Interviewer: The starting design is this 83-residue minibinder: SKAEEARNKAVFKAGYKYLEELKKVSPEKADELIKLAERAEKSGKLSHRRVGVRILLMVMDAEPEDMEEVLKVAIKILPFILN

Its target is a STAS domain-containing protein from Aurantimonadaceae: MPRKSTKASSVEGTVYSLPPVLDLKAATPLVEKLMSLKGQNIVLDASKVERLGTQCVQILIAAAATWKDDMASFAIAEPSDSFTSGLHVLGLTPQAILEKEVAQ

The two are predicted to dock like this:
């Protein structure tokens, strides 16, 4: 049986720390940042998020689908309570973003 | 699923009707978004149709005072995904 763990089993890629306020005003900068990272394995550090608006959630869902189509890794790390609560308003969890775009 | 695809189709239809009305106040952005939504709907990838649905729902749910910025975001998101 192949072993589960390898040197590369941890999340690898470019880390981008999401800003504390992910509201409508942050939506365009967020899209632009993700466009600049397209094609790279990425980890979005969600630990500092204090507010997560609907538009930024849609951007994250769309990005997860794009990275999947590109065969590149896309991960959300250390989601803050506010990040998780923002997703919960829409009936989502951080993992559901990844699973929903994939499971379809 | 057939249920999901039926819901997606209904959202696209409602979205086009909504965007046609938005042409009265934001003709260029509304027309551009209609064209992008049509590309997403006709895509062979379910992921593109799902993103299209989410973007249209976002636009239809937006408050009037936010609408110009929401349209701007939608127009930027869809080409990023559809490439």
């Amino acid at each position: 049986m192949p072993r589960k763990s390898t040197k590369a089993s941890s999340v690898e890629g470019t880390v981008y720390s999401l800003p504390p306020v992910l509201d409508l005003k942050a939506a365009t900068p967020l899209v632009e940042k993700l466009m600049s990272l397209k094609g790279q394995n990425i980890v979005l550090d969600a630990s500092k998020v204090e507010r997560l608006g609907t538009q930024c959630v849609q951007i994250l869902i769309a990005a997860a689908a794009t990275w999947k189509d590109d065969m590149a890794s896309f991960a959300i790390a250390e989601p803050s309570d506010s990040f998780t609560s923002g997703l919960h308003v829409l009936g989502l969890t951080p993992q559901a973003i990844l699973e929903k775009e994939v499971a379809q | 699923s057939k249920a999901e695809e039926a819901r997606n189709k209904a959202v696209f239809k409602a979205g086009y009707k909504y965007l046609e009305e938005l042409k009265k106040v934001s003709p260029e952005k509304a027309d551009e978004l209609i064209k992008l939504a049509e590309r997403a709907e006709k895509s062979g990838k379910l992921s593109h149709r799902r993103v299209g649905v989410r973007i249209l729902l976002m636009v239809m749910d937006a408050e009037p005072e936010d609408m110009e910025e929401v349209l701007k975001v939608a127009i930027k998101i869809l080409p990023f995904i559809l490439n």

How does the design sit?

Designer: All the structures and binding outcomes here are computed, not measured. The binder docks through helices 3 and 4. Helix 4 lays V70, V73, I77 and F80 along a largely hydrophobic target surface running from L24 past I59 to M35. Helix 3 rests against the target's Q55, Q58, I61 and A62 and hydrogen-bonds to its D69.

Interviewer: What's the verdict on changing the binder's V to I at position 51?

Designer: Neutral, with predicted binding about the same. Either side chain reaches from helix 3 to the target's A62, and the extra carbon finds no new partner. V51 stays.

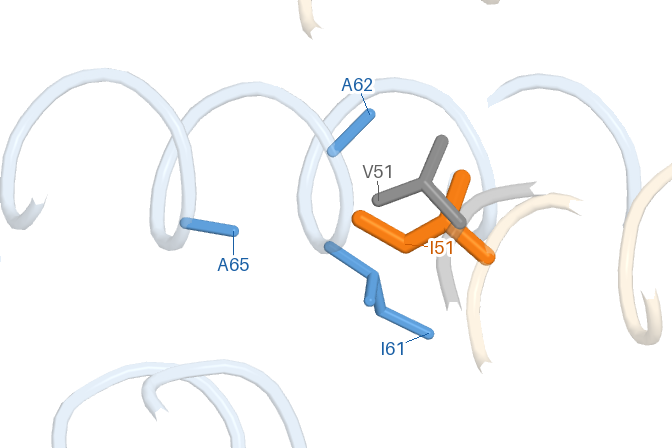
V to I at position 51 near target I61, A62 and A65, with the old side chain gray, the new one orange and target residues blue. Here and below, any dashes link polar atoms that lie close in one sampled model; the discussion ignores those that don't recur across predictions.

Interviewer: Is binding better after D to M at position 66, or not?

Designer: It's predicted to be worse, so D66 stays. Both residues, on helix 4, lie against the target's L24. Methionine might seem the better partner for leucine, and the contacts don't explain the loss.

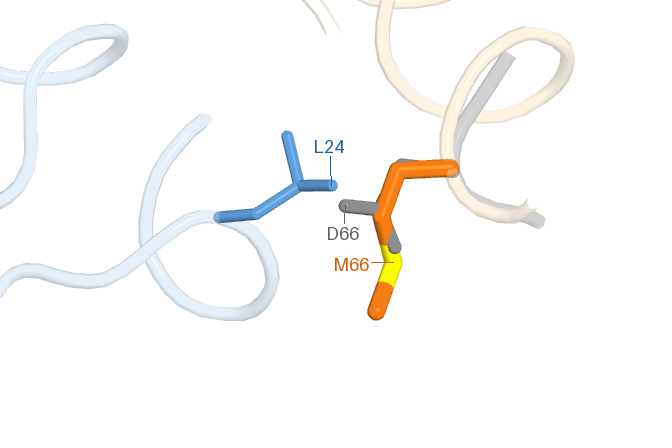
D to M at position 66, beside target L24.

Interviewer: Can you tell me whether L to H at position 46 improves or worsens binding?

Designer: Neither; the prediction looks neutral. This helix 3 position makes no lasting target contact with either residue, which may be why it tolerates a polar ring. L46 stays.

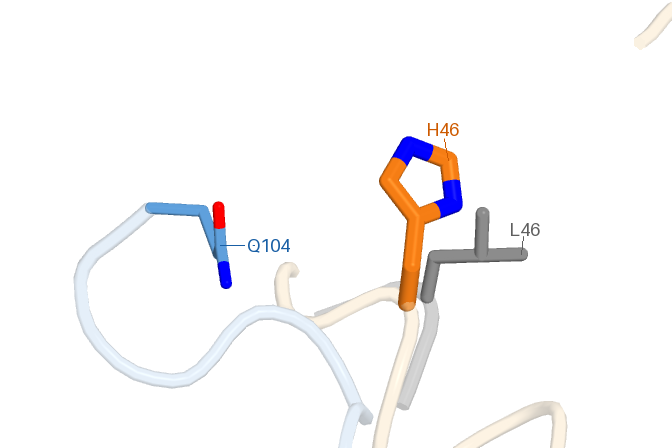
L to H at position 46, with target Q104.

Interviewer: Would the mutant with F to V at position 80 be preferred over the best design so far?

Designer: No, the starting design is predicted to bind better. Its F80 nestles among the target's L34, M35, K38, A63 and W67. Valine reaches only M35 and is probably too short to fill the site, even though binder I77 gains contact with target V31.

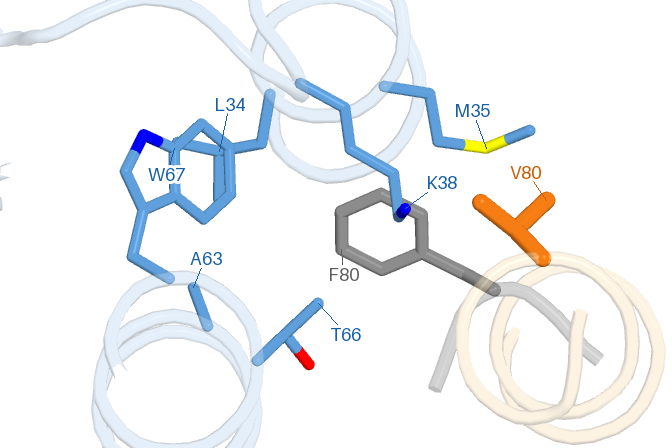
F to V at position 80, among target L34, M35, K38, A63 and W67.

Interviewer: What is the net effect of M to E at position 58 with K to E at position 72?

Designer: A net loss in predicted binding. On helix 3, M58 lies against the target's Q55 and Q58, whereas glutamate meets its T54, and the helix loses contacts with target I61, A62 and D69. Position 72, on helix 4, only grazes target T28 either way. That makes position 58 the likelier cause, but the changes aren't separated.

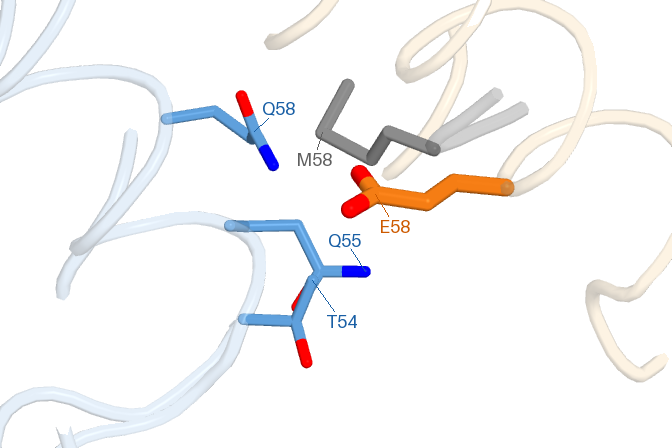
M to E at position 58, near target T54, Q55 and Q58.

Interviewer: What's the verdict on V to Y at position 73?

Designer: Strongly unfavourable, with far weaker binding predicted. V73 fits against the target's A27 and I59 in the middle of the interface. The mutant can't be placed reliably on the target, which suggests there is no room for a large ring.

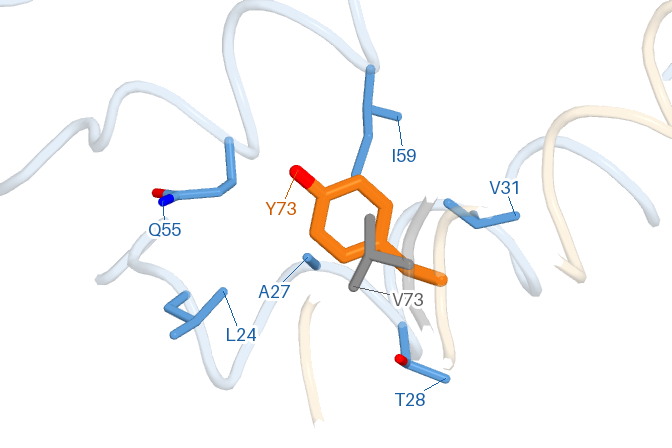
V to Y at position 73, near target A27, V31 and I59.

Interviewer: Is binding better after V to I at position 70?

Designer: No, it's predicted to be far worse. V70 rests on the target's L24. Isoleucine also reaches target Q55, but the binder shifts, taking R54 off target Q58 and F80 off target L34 and W67. One extra carbon seems enough to disturb distant packing. The starting design remains the best so far.

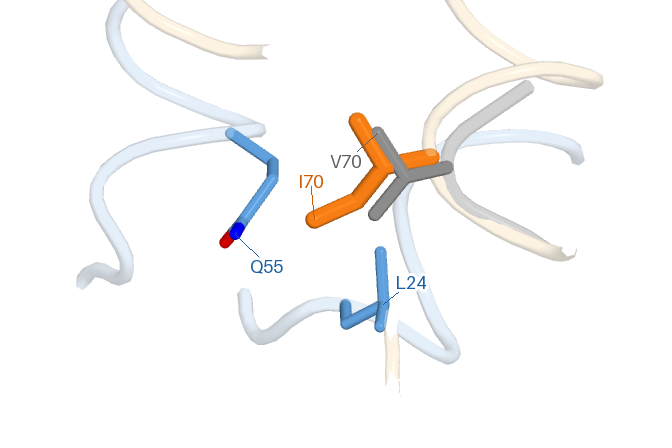
V to I at position 70, beside target L24 and Q55.

Interviewer: Does F to L at position 80 improve or worsen binding?

Designer: It greatly improves predicted binding, and L80 is carried forward. Leucine keeps the target's M35 and A63, gives up L34 and W67, and adds T66, while a backbone hydrogen bond replaces the packing against target K38. It plausibly seats more comfortably than a rigid ring while reaching farther than valine.

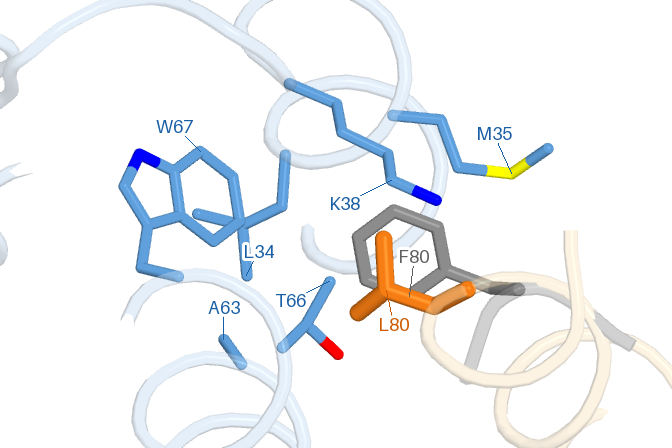
F to L at position 80, among target M35, K38, A63 and T66.

Interviewer: Would S to K at position 47 with R to W at position 54 be preferred over that design?

Designer: No, the best design so far is predicted to bind far better. On helix 3, S47 hydrogen-bonds to the target's D69 and R54 leans on its I61. The mutant has no dependable docking position. Added bulk may be the trouble, but neither change can be singled out.

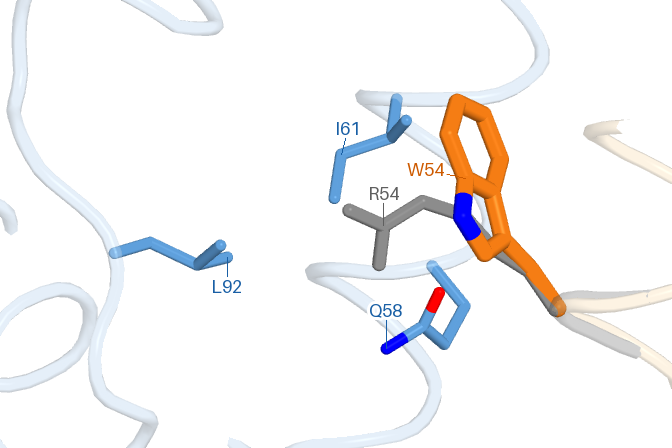
R to W at position 54, laid onto the earlier design's pose, near target Q58, I61 and L92.

Interviewer: What is the net effect of S to N at position 47 with K to D at position 76?

Designer: A large predicted loss. K76, on helix 4, lies across the target's T28 and V31 and forms a salt bridge with its E32. Aspartate, short and negative, keeps only V31. The hydrogen bonds from position 47 to target D69 and from L80 to target K38 also go. A new salt bridge from binder K45 to D69 apparently can't compensate.

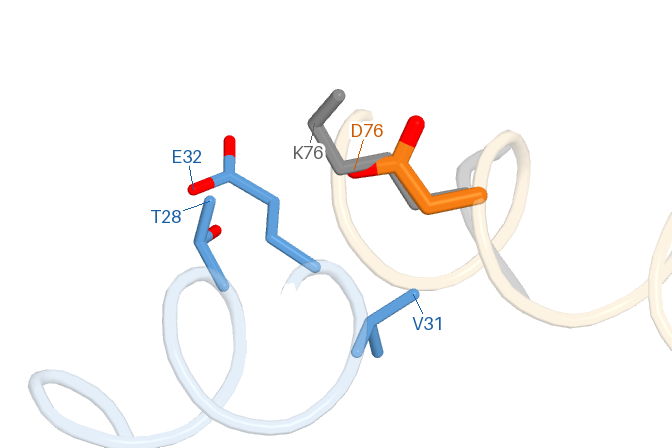
K to D at position 76, near target T28, V31 and E32.

Interviewer: What's the verdict on L to Y at position 80?

Designer: Unfavourable, with much weaker binding expected. Tyrosine touches the target's V31 and M35 but loses A63, T66 and the bond to K38, and the binder shifts. That fits a site better suited to leucine than to an aromatic ring, so L80 stays.

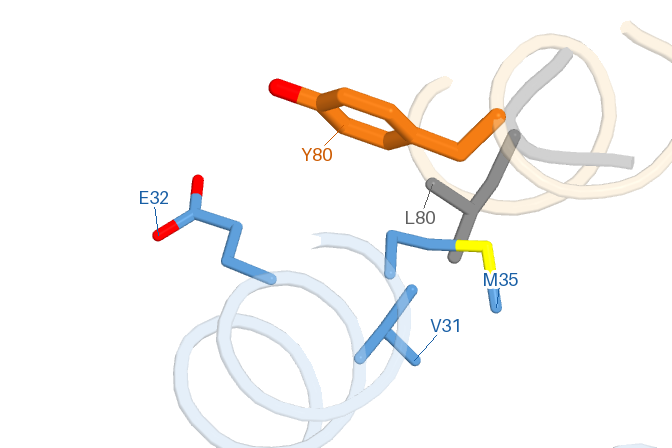
L to Y at position 80, with the old binder laid onto the new pose, near target V31, E32 and M35.

Interviewer: Is binding better after P to E at position 27 and K to L at position 29?

Designer: Better, yes, in the prediction, and both are carried forward. These helix 2 positions have no stable target contact before or after, so the contacts don't explain the gain. An effect on the binder's own fold is possible.

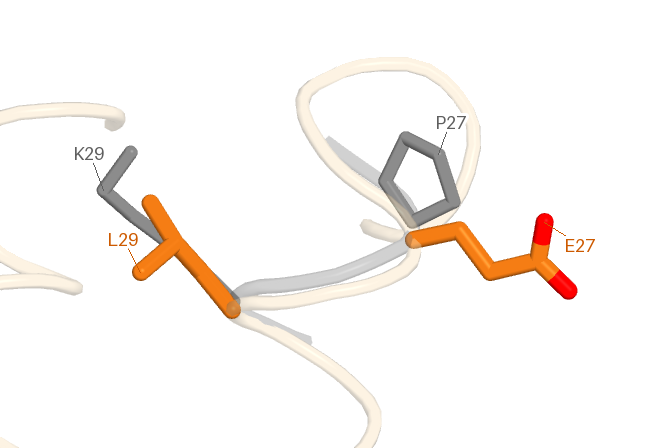
P to E at position 27 and K to L at position 29, with no target residue close enough to draw.

Interviewer: Does E to D at both positions 4 and 69 improve or worsen binding?

Designer: Neither; predicted binding is about level, and both glutamates stay. Position 4, on helix 1, holds no target contact either way. Position 69, on helix 4, still meets the target's L24 with the shorter acid.

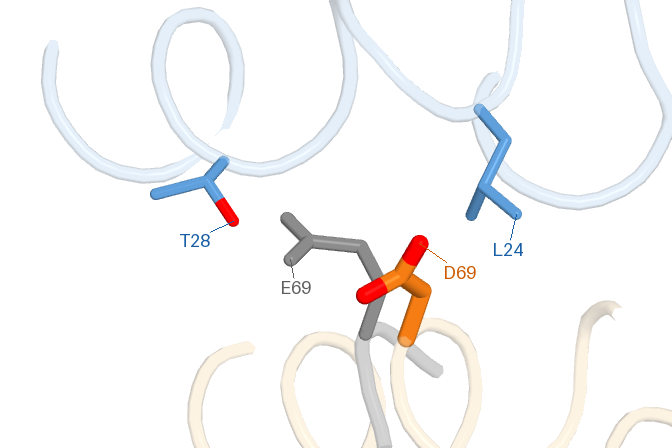
E to D at position 69, near target L24 and T28.

Interviewer: Would the mutant with E to Y at position 4 be preferred?

Designer: No; neither is predicted to bind better, so E4 stays. Unlike glutamate, tyrosine reaches the target's A103, but touching the end of the chain seems to add little.

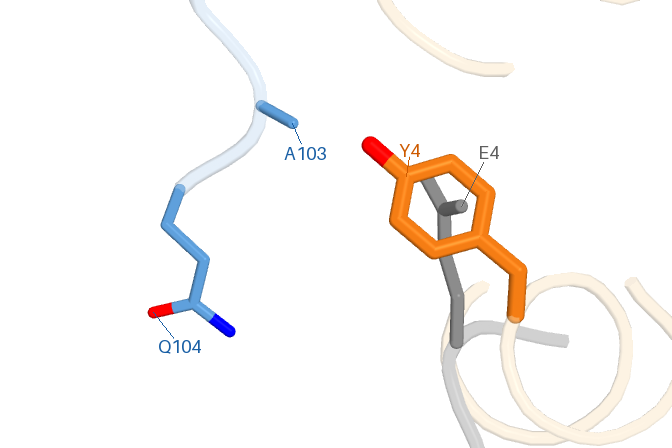
E to Y at position 4, near target A103 and Q104.

Interviewer: What is the net effect of P to L at position 79 with I to N at position 81?

Designer: A net gain in predicted binding, and both helix 4 changes are kept. I81 lies against the target's A65 and T66, whereas asparagine hydrogen-bonds to T66. Position 79 only brushes the target either way, though removing proline may relax the helix. Nearby, binder L80 trades target T66 for V31 and L34, and binder K76 adds packing against target E32. The credit belongs to the pair.

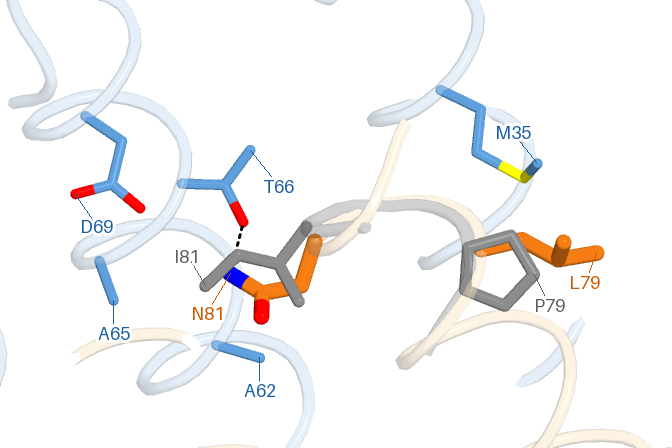
I to N at position 81 and P to L at position 79, near target M35, A65 and T66.

Interviewer: What's the verdict on R to K at position 50 with N to D at position 81?

Designer: Unfavourable, with weaker predicted binding, so neither is kept. Position 50, on helix 3, skims the target's E101 with either residue. D81 keeps the bond to target T66 but puts a negative charge near target D69, and binder V70 loses contact with target Q55. Repulsion is a plausible cause, though it isn't isolated.

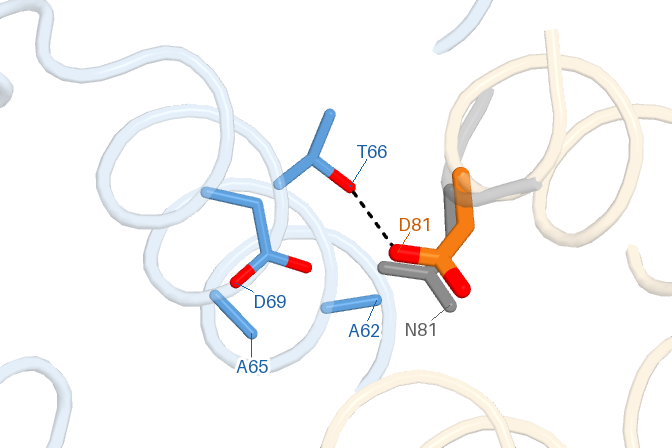
N to D at position 81, near target T66 and D69.

Interviewer: Which design is best overall?

Designer: The one carrying E27, L29, L79, L80 and N81. It has a confidently modelled interface and is predicted to bind far better than the start: SKAEEARNKAVFKAGYKYLEELKKVSEELADELIKLAERAEKSGKLSHRRVGVRILLMVMDAEPEDMEEVLKVAIKILLLNLN

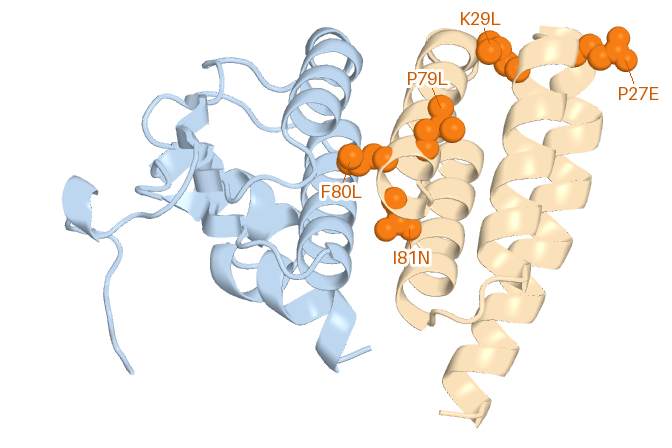
The whole final complex, with the target pale blue, the binder pale orange and side chains that differ from the start as orange spheres.

Interviewer: What does this target want from a binder?

Designer: The predictions favour closely sized aliphatic side chains along helix 4: valine at 70 against the target's L24, valine at 73 and isoleucine at 77 against its I59, and leucine at 80 among its V31, L34, M35 and A63. On helix 3, they favour keeping M58 against target Q55 and Q58, and R54 against target I61.

Around that core, they favour polar partners: S47 for the target's D69, K76 for its E32 and a neutral N81 for its T66, alongside L79. The evidence for these, as for R54, M58 and the distant E27 and L29, comes from paired changes.

They argue against extra bulk at 70 or 73, valine or an aromatic ring at 80, methionine at 66 and, less certainly, acids at 58, 76 or 81.